Engineer: The target is a bacterial cupin, with this sequence: MKVITDELVRHVSGEARMSPRLRMNHNIHPSDESRCHRLLNAIEPDSYIRPHRHLDPEKDEAFIILSGRLGIIHFADDGSVAEVVERSRGNGNLAVDIPHGIYHTALSLESGTVFYEIKAGPYLPLRDEEKATWAPVDNESSVRPYLETLRSLFG

The starting design is a 66-residue minibinder: MRKMTAEEQLERFKKELKSWYEEEYGEPSKEEYKKFAKNTFERVKSYTKLPPELAELIEEFLEELN

Co-folded model of the target and the binder:
Amino acid sequence: MKVITDELVRHVSGEARMSPRLRMNHNIHPSDESRCHRLLNAIEPDSYIRPHRHLDPEKDEAFIILSGRLGIIHFADDGSVAEVVERSRGNGNLAVDIPHGIYHTALSLESGTVFYEIKAGPYLPLRDEEKATWAPVDNESSVRPYLETLRSLFG
Amino acid sequence: MRKMTAEEQLERFKKELKSWYEEEYGEPSKEEYKKFAKNTFERVKSYTKLPPELAELIEEFLEELN
């Protein structure tokens, strides 16, 4: 039995702040071949997750807030914003279920944001057709203003 | 939780950096990977105060990429 403690949450968040992408996964599942993935995802405000979708019908996801404030965006196929939701323990919005097939991203609205992620395995890298072509490729100069635009949707 | 040594933190930084590059760009060229690594380190330094020992180890790693 593995217990998710406040200490573990703070540790993963600290590691995220020193990581190349300013985010860090901590896997609870034993391997990439596991059929049920459970992980902590610590994500800092400057971290960019390129909008993407999961086309495999088995790849629905659940995100449950553990610390901080998490913004989640659902995009229409053309890149326009279809829905935004904020998850934080302070506002009672604790979790989101993200069905396969929709373009989405998550962003951190405050330092120390950590969420619990549950999804079907095995791990497979994103296919090119799952990446949003209307959004900046990571590490491009257009990322920062795009991320600021997305963040402005949350107040 | 056991505190990681600076050397353990370096190895994780290197692993995450390479994994990220390969996810976005495929197999790295030596020159492009070095530029990517240096730019990444500058962003992390501007974002958070790194432990001095770790920062020194990362600088040494970047010099060795030549």
């Amino acid at each position: 039995m593995k217990v998710i403690t406040d200490e573990l949450v703070r540790h993963v968040s600290g590691e995220a702040r020193m990581s190349p992408r300013l985010r860090m996964n901590h896997n609870i599942h034993p391997s990439d071949e596991s059929r049920c993935h459970r992980l902590l995802n610590a994500i800092e405000p400057d971290s960019y997750i390129r909008p993407h979708r999961h086309l495999d019908p088995e790849k629905d996801e659940a995100f449950i807030i553990l610390s901080g404030r998490l913004g989640i965006i659902h995009f229409a196929d053309d890149g326009s914003v279809a829905e935004v939701v904020e998850r934080s323990r302070g506002n009672g919005n604790l979790a989101v279920d993200i069905p396969h097939g929709i373009y989405h991203t998550a962003l951190s609205l405050e330092s120390g944001t950590v969420f619990y992620e549950i999804k079907a395995g095995p791990y497979l890298p994103l296919r090119d057709e799952e990446k949003a072509t209307w959004a900046p490729v990571d590490n491009e100069s257009s990322v920062r203003p795009y991320l600021e635009t997305l963040r402005s949707l949350f107040g | 939780m056991r505190k990681m040594t600076a050397e353990e933190q370096l190895e994780r930084f290197k692993k995450e950096l390479k994994s990220w590059y390969e996810e976005e760009y495929g197999e790295p060229s030596k020159e492009e990977y070095k530029k990517f690594a240096k730019n990444t380190f500058e962003r992390v330094k501007s974002y958070t105060k790194l432990p001095p020992e770790l920062a020194e180890l990362i600088e040494e790693f970047l010099e060795e990429l030549n």

How does it sit?

Analyst: Every structure and effect here is computed, not measured, with outcomes resting on how a prediction model rates the interface. The binder's first two helices surround the target's loop residue P20 with F13, E16, L17, W20 and T40. Binder V44, T48, L50 and P51 lie against target M18, while binder W20, E24 and Y25 meet target D138.

Engineer: The first step changes the binder's first helix: R to Q at position 12 and F to M at position 13. What happens?

Analyst: R12 forms a salt bridge with target E15 and touches target M24, while F13 rests on target P20. The variant is predicted to bind more weakly, so the start remains the template, the best design so far. Q12 only grazes those partners, and M13 touches target M18 and P20. Losing either the charge pair or the aromatic ring could be responsible.

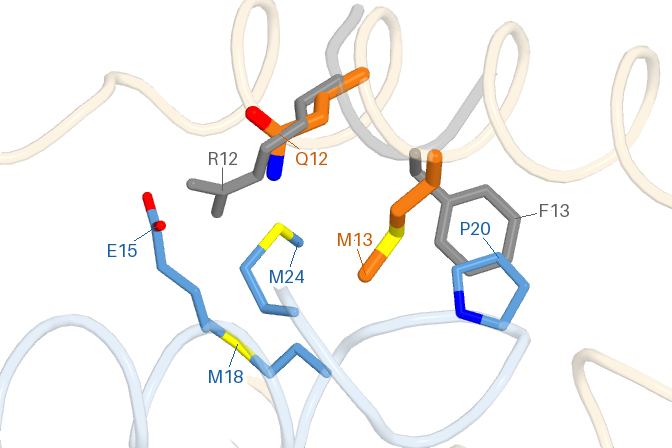
F to M at position 13 and R to Q at position 12, with old side chains gray, new ones orange, and target E15, M18, P20 and M24 blue. These views use one predicted model apiece and draw its polar contacts as dashes; the text goes by what most predictions agree on, which may be fewer bonds.

Engineer: What about R to M at position 12, with N to Q at position 66?

Analyst: R12 again gives up its bridge to target E15; N66 has no stable contact. This design is predicted to bind more tightly and becomes the template. M12 lies against target E15, M18 and M24, while Q66 stays off the interface. A flexible hydrophobic chain probably suits the two target methionines, though neither substitution is tested alone.

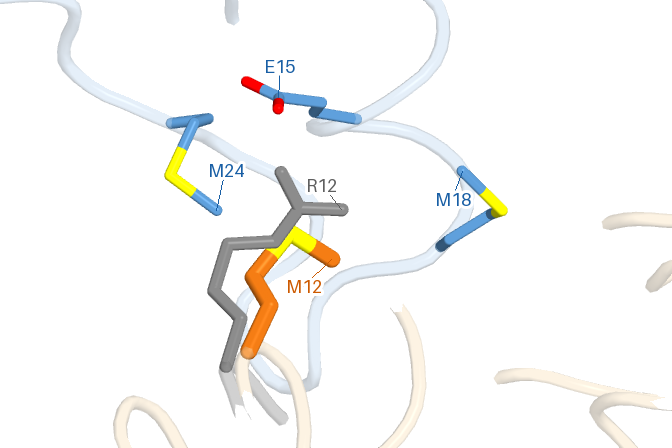
R to M at position 12, beside target E15, M18 and M24.

Engineer: And F to W at position 13, with L to V at position 17?

Analyst: Both old residues touch target P20, and F13 also meets target S19. The pair is predicted to bind far more weakly. Both replacements still reach the proline, but binder M12 loses target E15 and M18. A larger ring beside a shorter, branched residue may shift how the helix sits.

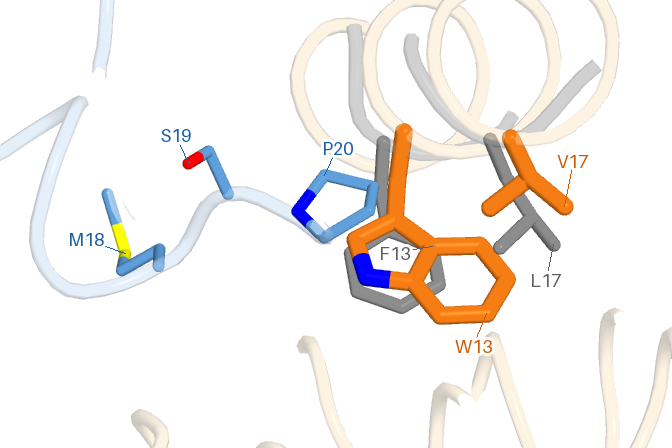
F to W at position 13 and L to V at position 17, near target M18, S19 and P20.

Engineer: Suppose we take M to V at position 12 and E to Q at position 24.

Analyst: M12 spans target E15, M18 and M24, and E24 sits near the like charge of target D138. The result is predicted to bind more weakly. V12 no longer reaches target M24, and Q24 only brushes target D138. Valine's shorter reach may outweigh any relief from repulsion.

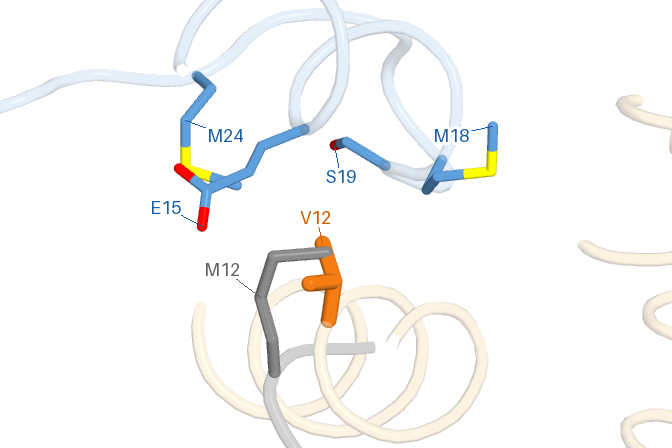
M to V at position 12, with target E15, M18, S19 and M24.

Engineer: Next come M to L at position 1, E to Q at position 16 and F to W at position 61.

Analyst: M1 touches target E7, L8 and H11, with a backbone hydrogen bond to the first. E16 meets target P20 and M24, and F61 has no lasting contact. Predicted binding is about the same, so the template stays. L1 loses the hydrogen bond, but it and Q16 keep the same neighbours, suggesting that position 16 can do without its charge.

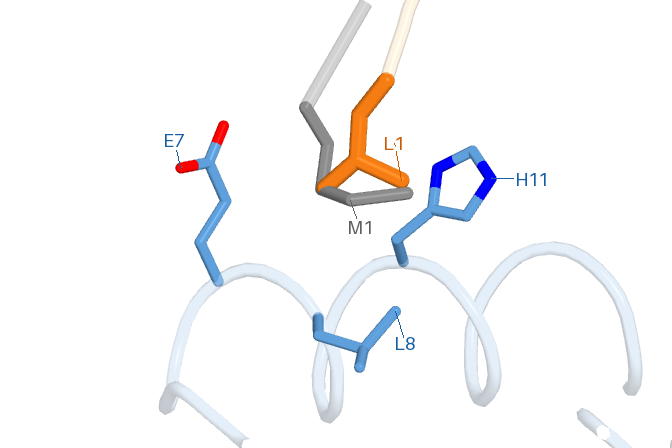
M to L at position 1, beside target E7, L8 and H11.

Engineer: How about E to S at position 16, F to I at position 36 and R to Q at position 43?

Analyst: E16 lies on target P20 and M24, while F36 and, marginally, R43 touch target N139. This variant is predicted to bind far more weakly. It cannot be placed reliably, so contacts offer no explanation.

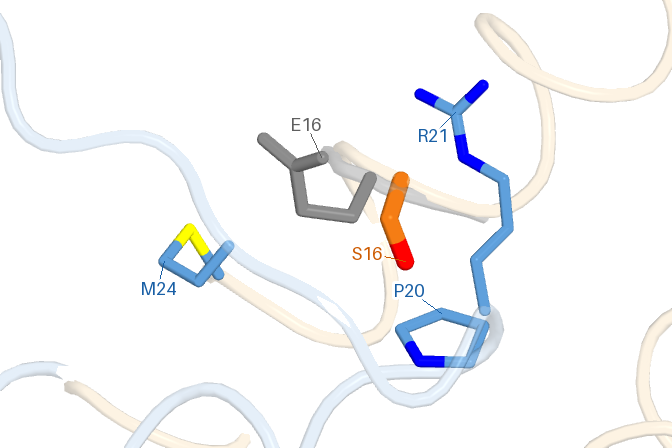
E to S at position 16, overlaid on the template's pose near target P20, R21 and M24.

Engineer: What follows from Y to H at position 25 and V to K at position 44?

Analyst: In the template, Y25 skims target D138 and N139, and V44 touches target P20. The design is predicted to bind much more weakly. H25 has no stable partner. K44 hydrogen-bonds to the backbone of target R17 and S19 and touches target M18, which binder L50 and L54 lose. The new bonds may not repay putting a charge in a hydrophobic patch.

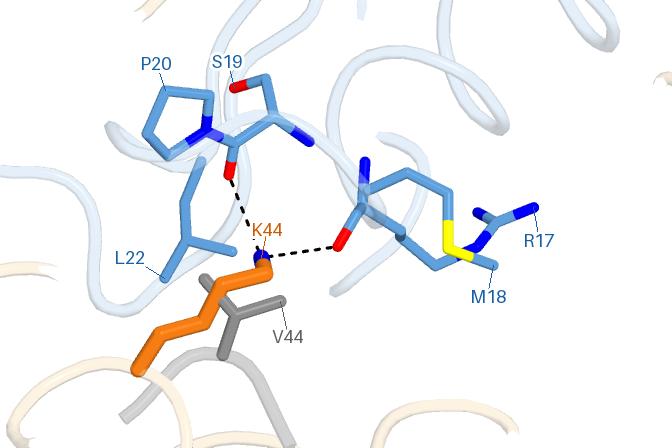
V to K at position 44, with target R17, M18, S19, P20 and L22.

Engineer: And V to F at position 44, together with M to N at position 1?

Analyst: V44 sits on target P20, and M1 along target E7, L8 and H11. This one is predicted to bind more weakly. F44 reaches target M18, S19, P20 and L22, but N1 hardly touches the target, and binder M4, Q9 and F13 each lose a contact. The ring may crowd the first helix, or the polar asparagine may loosen the binder's tip.

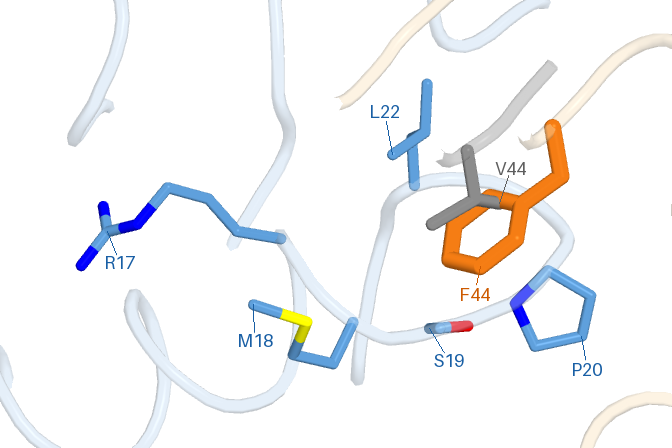
V to F at position 44, among target R17, M18, S19, P20 and L22.

Engineer: Take L to D at position 17, E to R at position 23 and R to L at position 43.

Analyst: L17 covers target P20, E23 pairs with target R21, and R43 grazes target N139. The combination is predicted to bind far more weakly, and its placement is uncertain. Chemistry alone suggests that an acid beside the proline, or arginine facing arginine, would be costly.

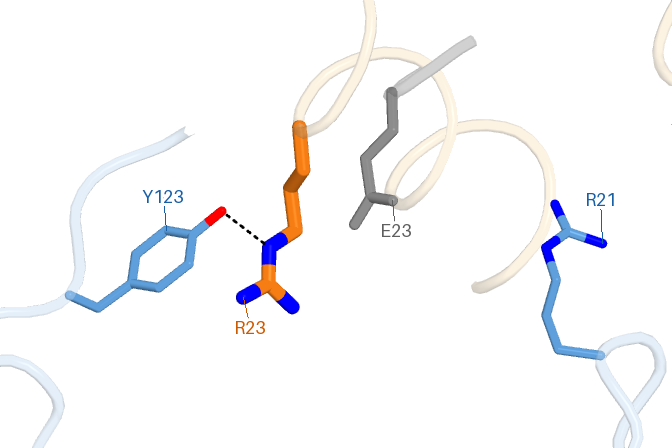
E to R at position 23, overlaid on the template's pose near target R21 and Y123.

Engineer: What of E to Q at position 24, T to A at position 48 and L to Y at position 54?

Analyst: E24 is near target D138, T48 brushes target R17, and L54, in the third helix, touches target M18. The variant is predicted to bind more weakly. Q24 rests on target D138, A48 remains marginal, and Y54 hydrogen-bonds to the backbone of target M18. Binder Q9 and M12 lose that methionine, so tyrosine may be displacing useful packing.

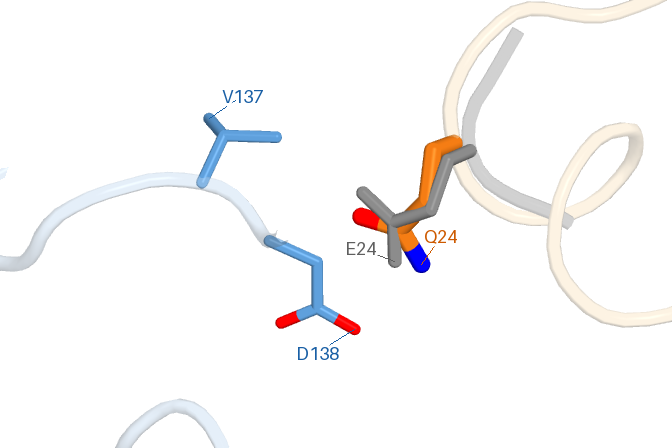
E to Q at position 24, beside target V137 and D138.

Engineer: Now consider M to L at position 1, Q to R at position 9 and Y to H at position 47.

Analyst: M1 lies along target E7, L8 and H11, and Q9 touches target M18. Y47 meets target L22, E44, P45 and D46, hydrogen-bonding to the glutamate. This design is predicted to bind more tightly, and all three substitutions enter the template. L1 keeps only target H11. R9 retains target M18 and adds a salt bridge to target E15. H47 hydrogen-bonds to both target E44 and D46, and binder T48 gains a bond to the backbone of target R17. Better pairing with the target's acids is a likely reason, though no substitution is isolated.

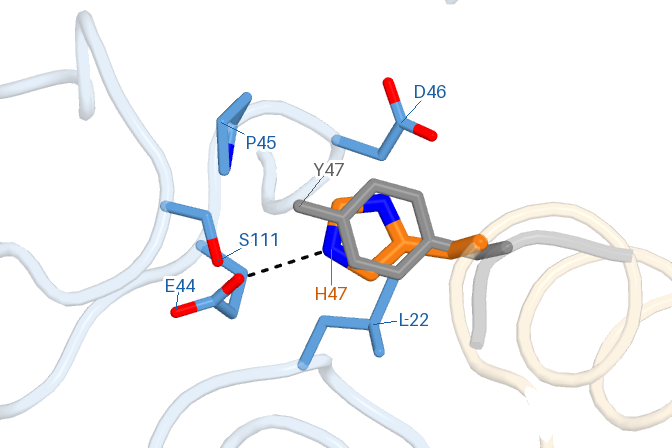
Y to H at position 47, with target L22, E44, P45, D46 and S111.

Engineer: What do N to Q at position 39 and T to S at position 48 do?

Analyst: N39 has no regular partner, and T48 holds the backbone of target R17. The pair is predicted to bind about as tightly as the template and is not carried forward. S48 keeps the bond, suggesting a small hydroxyl side chain suffices. Q39 adds a hydrogen bond to target N139 without evident benefit.

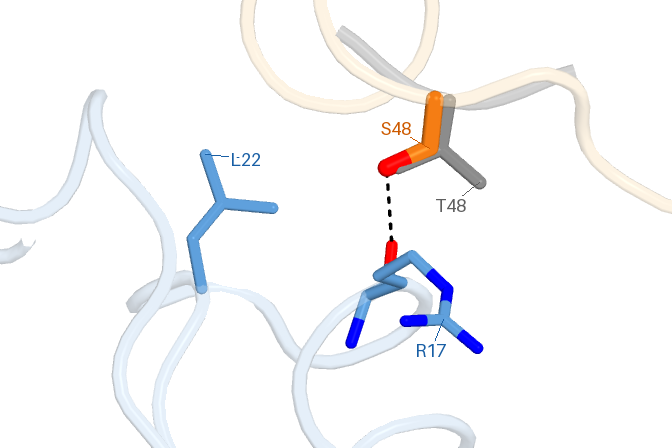
T to S at position 48, near target R17 and L22.

Engineer: And F to Y at position 13, with E to K at position 32?

Analyst: F13 rests on target P20, while E32 is off the interface. The variant is predicted to bind far more weakly. Y13 hydrogen-bonds to the backbone of target M18, but binder L17 loses target P20 and binder Y25 loses its bond to target D138. Accommodating the hydroxyl may disturb the packing. K32 makes no stable contact, though its charge could matter.

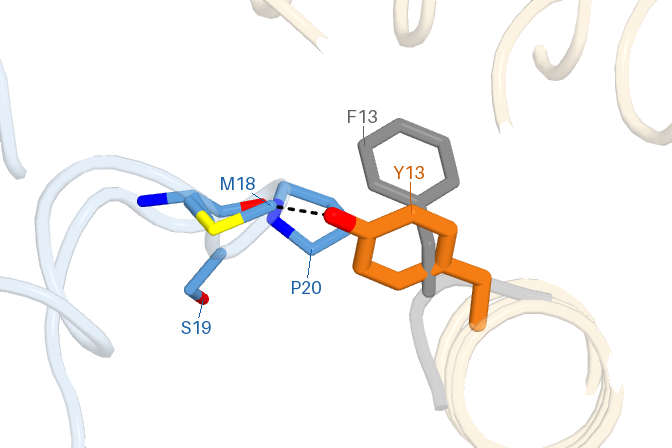
F to Y at position 13, beside target M18, S19 and P20.

Engineer: What if F to Y at position 13 comes with K to A at position 34 and S to A at position 46?

Analyst: Of the old residues, only F13 steadily touches the target, at P20. This version is predicted to bind more weakly. Y13 makes the same backbone bond, the alanines stay clear, and binder L17 again loses the proline. The repetition casts suspicion on tyrosine.

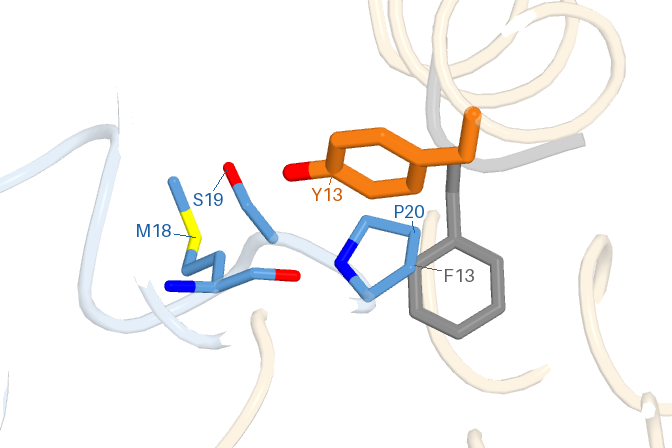
F to Y at position 13, with target M18, S19 and P20.

Engineer: Another step combines F to Y at position 13, H to Y at position 47 and T to K at position 48.

Analyst: F13 touches target P20, H47 bonds to target E44 and D46, and T48 to target R17. The result is predicted to bind much more weakly. Y47 trades both bonds for one to target R144, K48 keeps the backbone bond but not the packing, and binder L17 and T40 lose target P20. Losing the bonds to the acids probably compounds the disturbance around Y13.

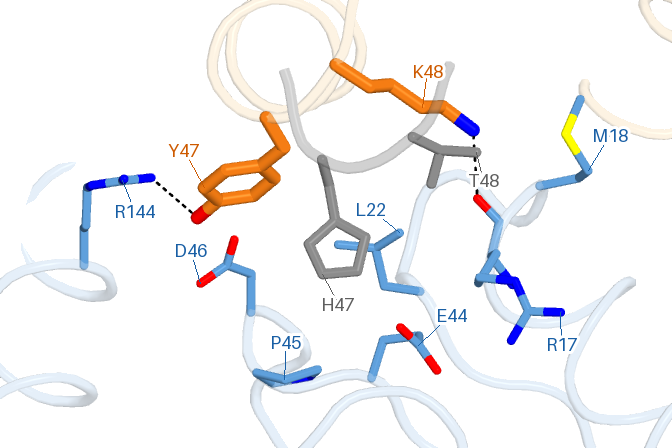
H to Y at position 47 and T to K at position 48, near target R17, L22, E44, D46 and R144.

Engineer: How about E to L at position 16, R to G at position 43 and V to A at position 44?

Analyst: E16 touches target P20, R43 hydrogen-bonds to target N139 near the like charge of target R144, and V44 meets target M18, P20 and L22. This design is predicted to bind far more weakly. There is no trustworthy pose to interpret, though glycine could destabilize the second helix and alanine could leave a gap.

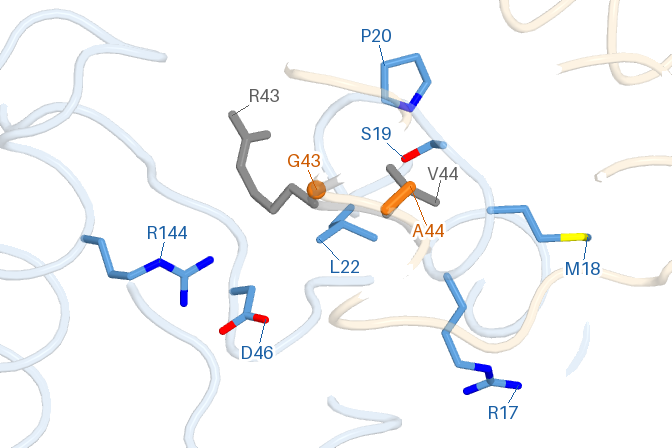
V to A at position 44 and R to G at position 43, overlaid on the template's pose near target M18, P20, L22 and R144.

Engineer: Which design is best overall?

Analyst: The one carrying L1, R9, M12, H47 and Q66. It has a confidently modelled interface and is predicted to bind more tightly than the start: LRKMTAEERLEMFKKELKSWYEEEYGEPSKEEYKKFAKNTFERVKSHTKLPPELAELIEEFLEELQ

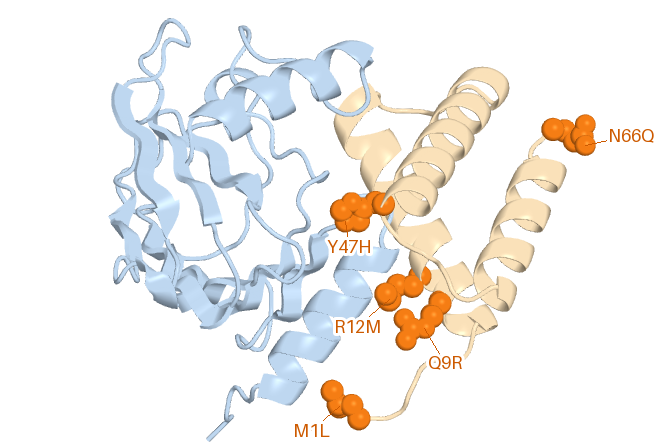
The final complex, with the target pale blue, the binder pale orange and side chains that differ from the start as orange spheres.

Engineer: What does this target want from a binder?

Analyst: The predictions favor close hydrophobic packing around target M18 and P20, supplied by binder F13, L17, W20, a compact V44, L50 and P51. Methionine fares best among the residues tried at position 12, although its contacts fade in the final design.

Around that core, they favor complementary polar groups: binder R9 for target E15, E23 for target R21, H47 for target E44 and D46, and threonine or serine at position 48 for the backbone of target R17. Binder W20, Y25, F36 and R43 hold the target loop at D138 and N139.

They disfavor tyrosine or tryptophan at position 13, lysine or phenylalanine at position 44, and the combinations that replace L17 or R43. These substitutions all come in groups, so individual blame remains an inference. An added hydrogen bond repeatedly fails to improve predicted binding when existing packing around target M18 and P20 is lost.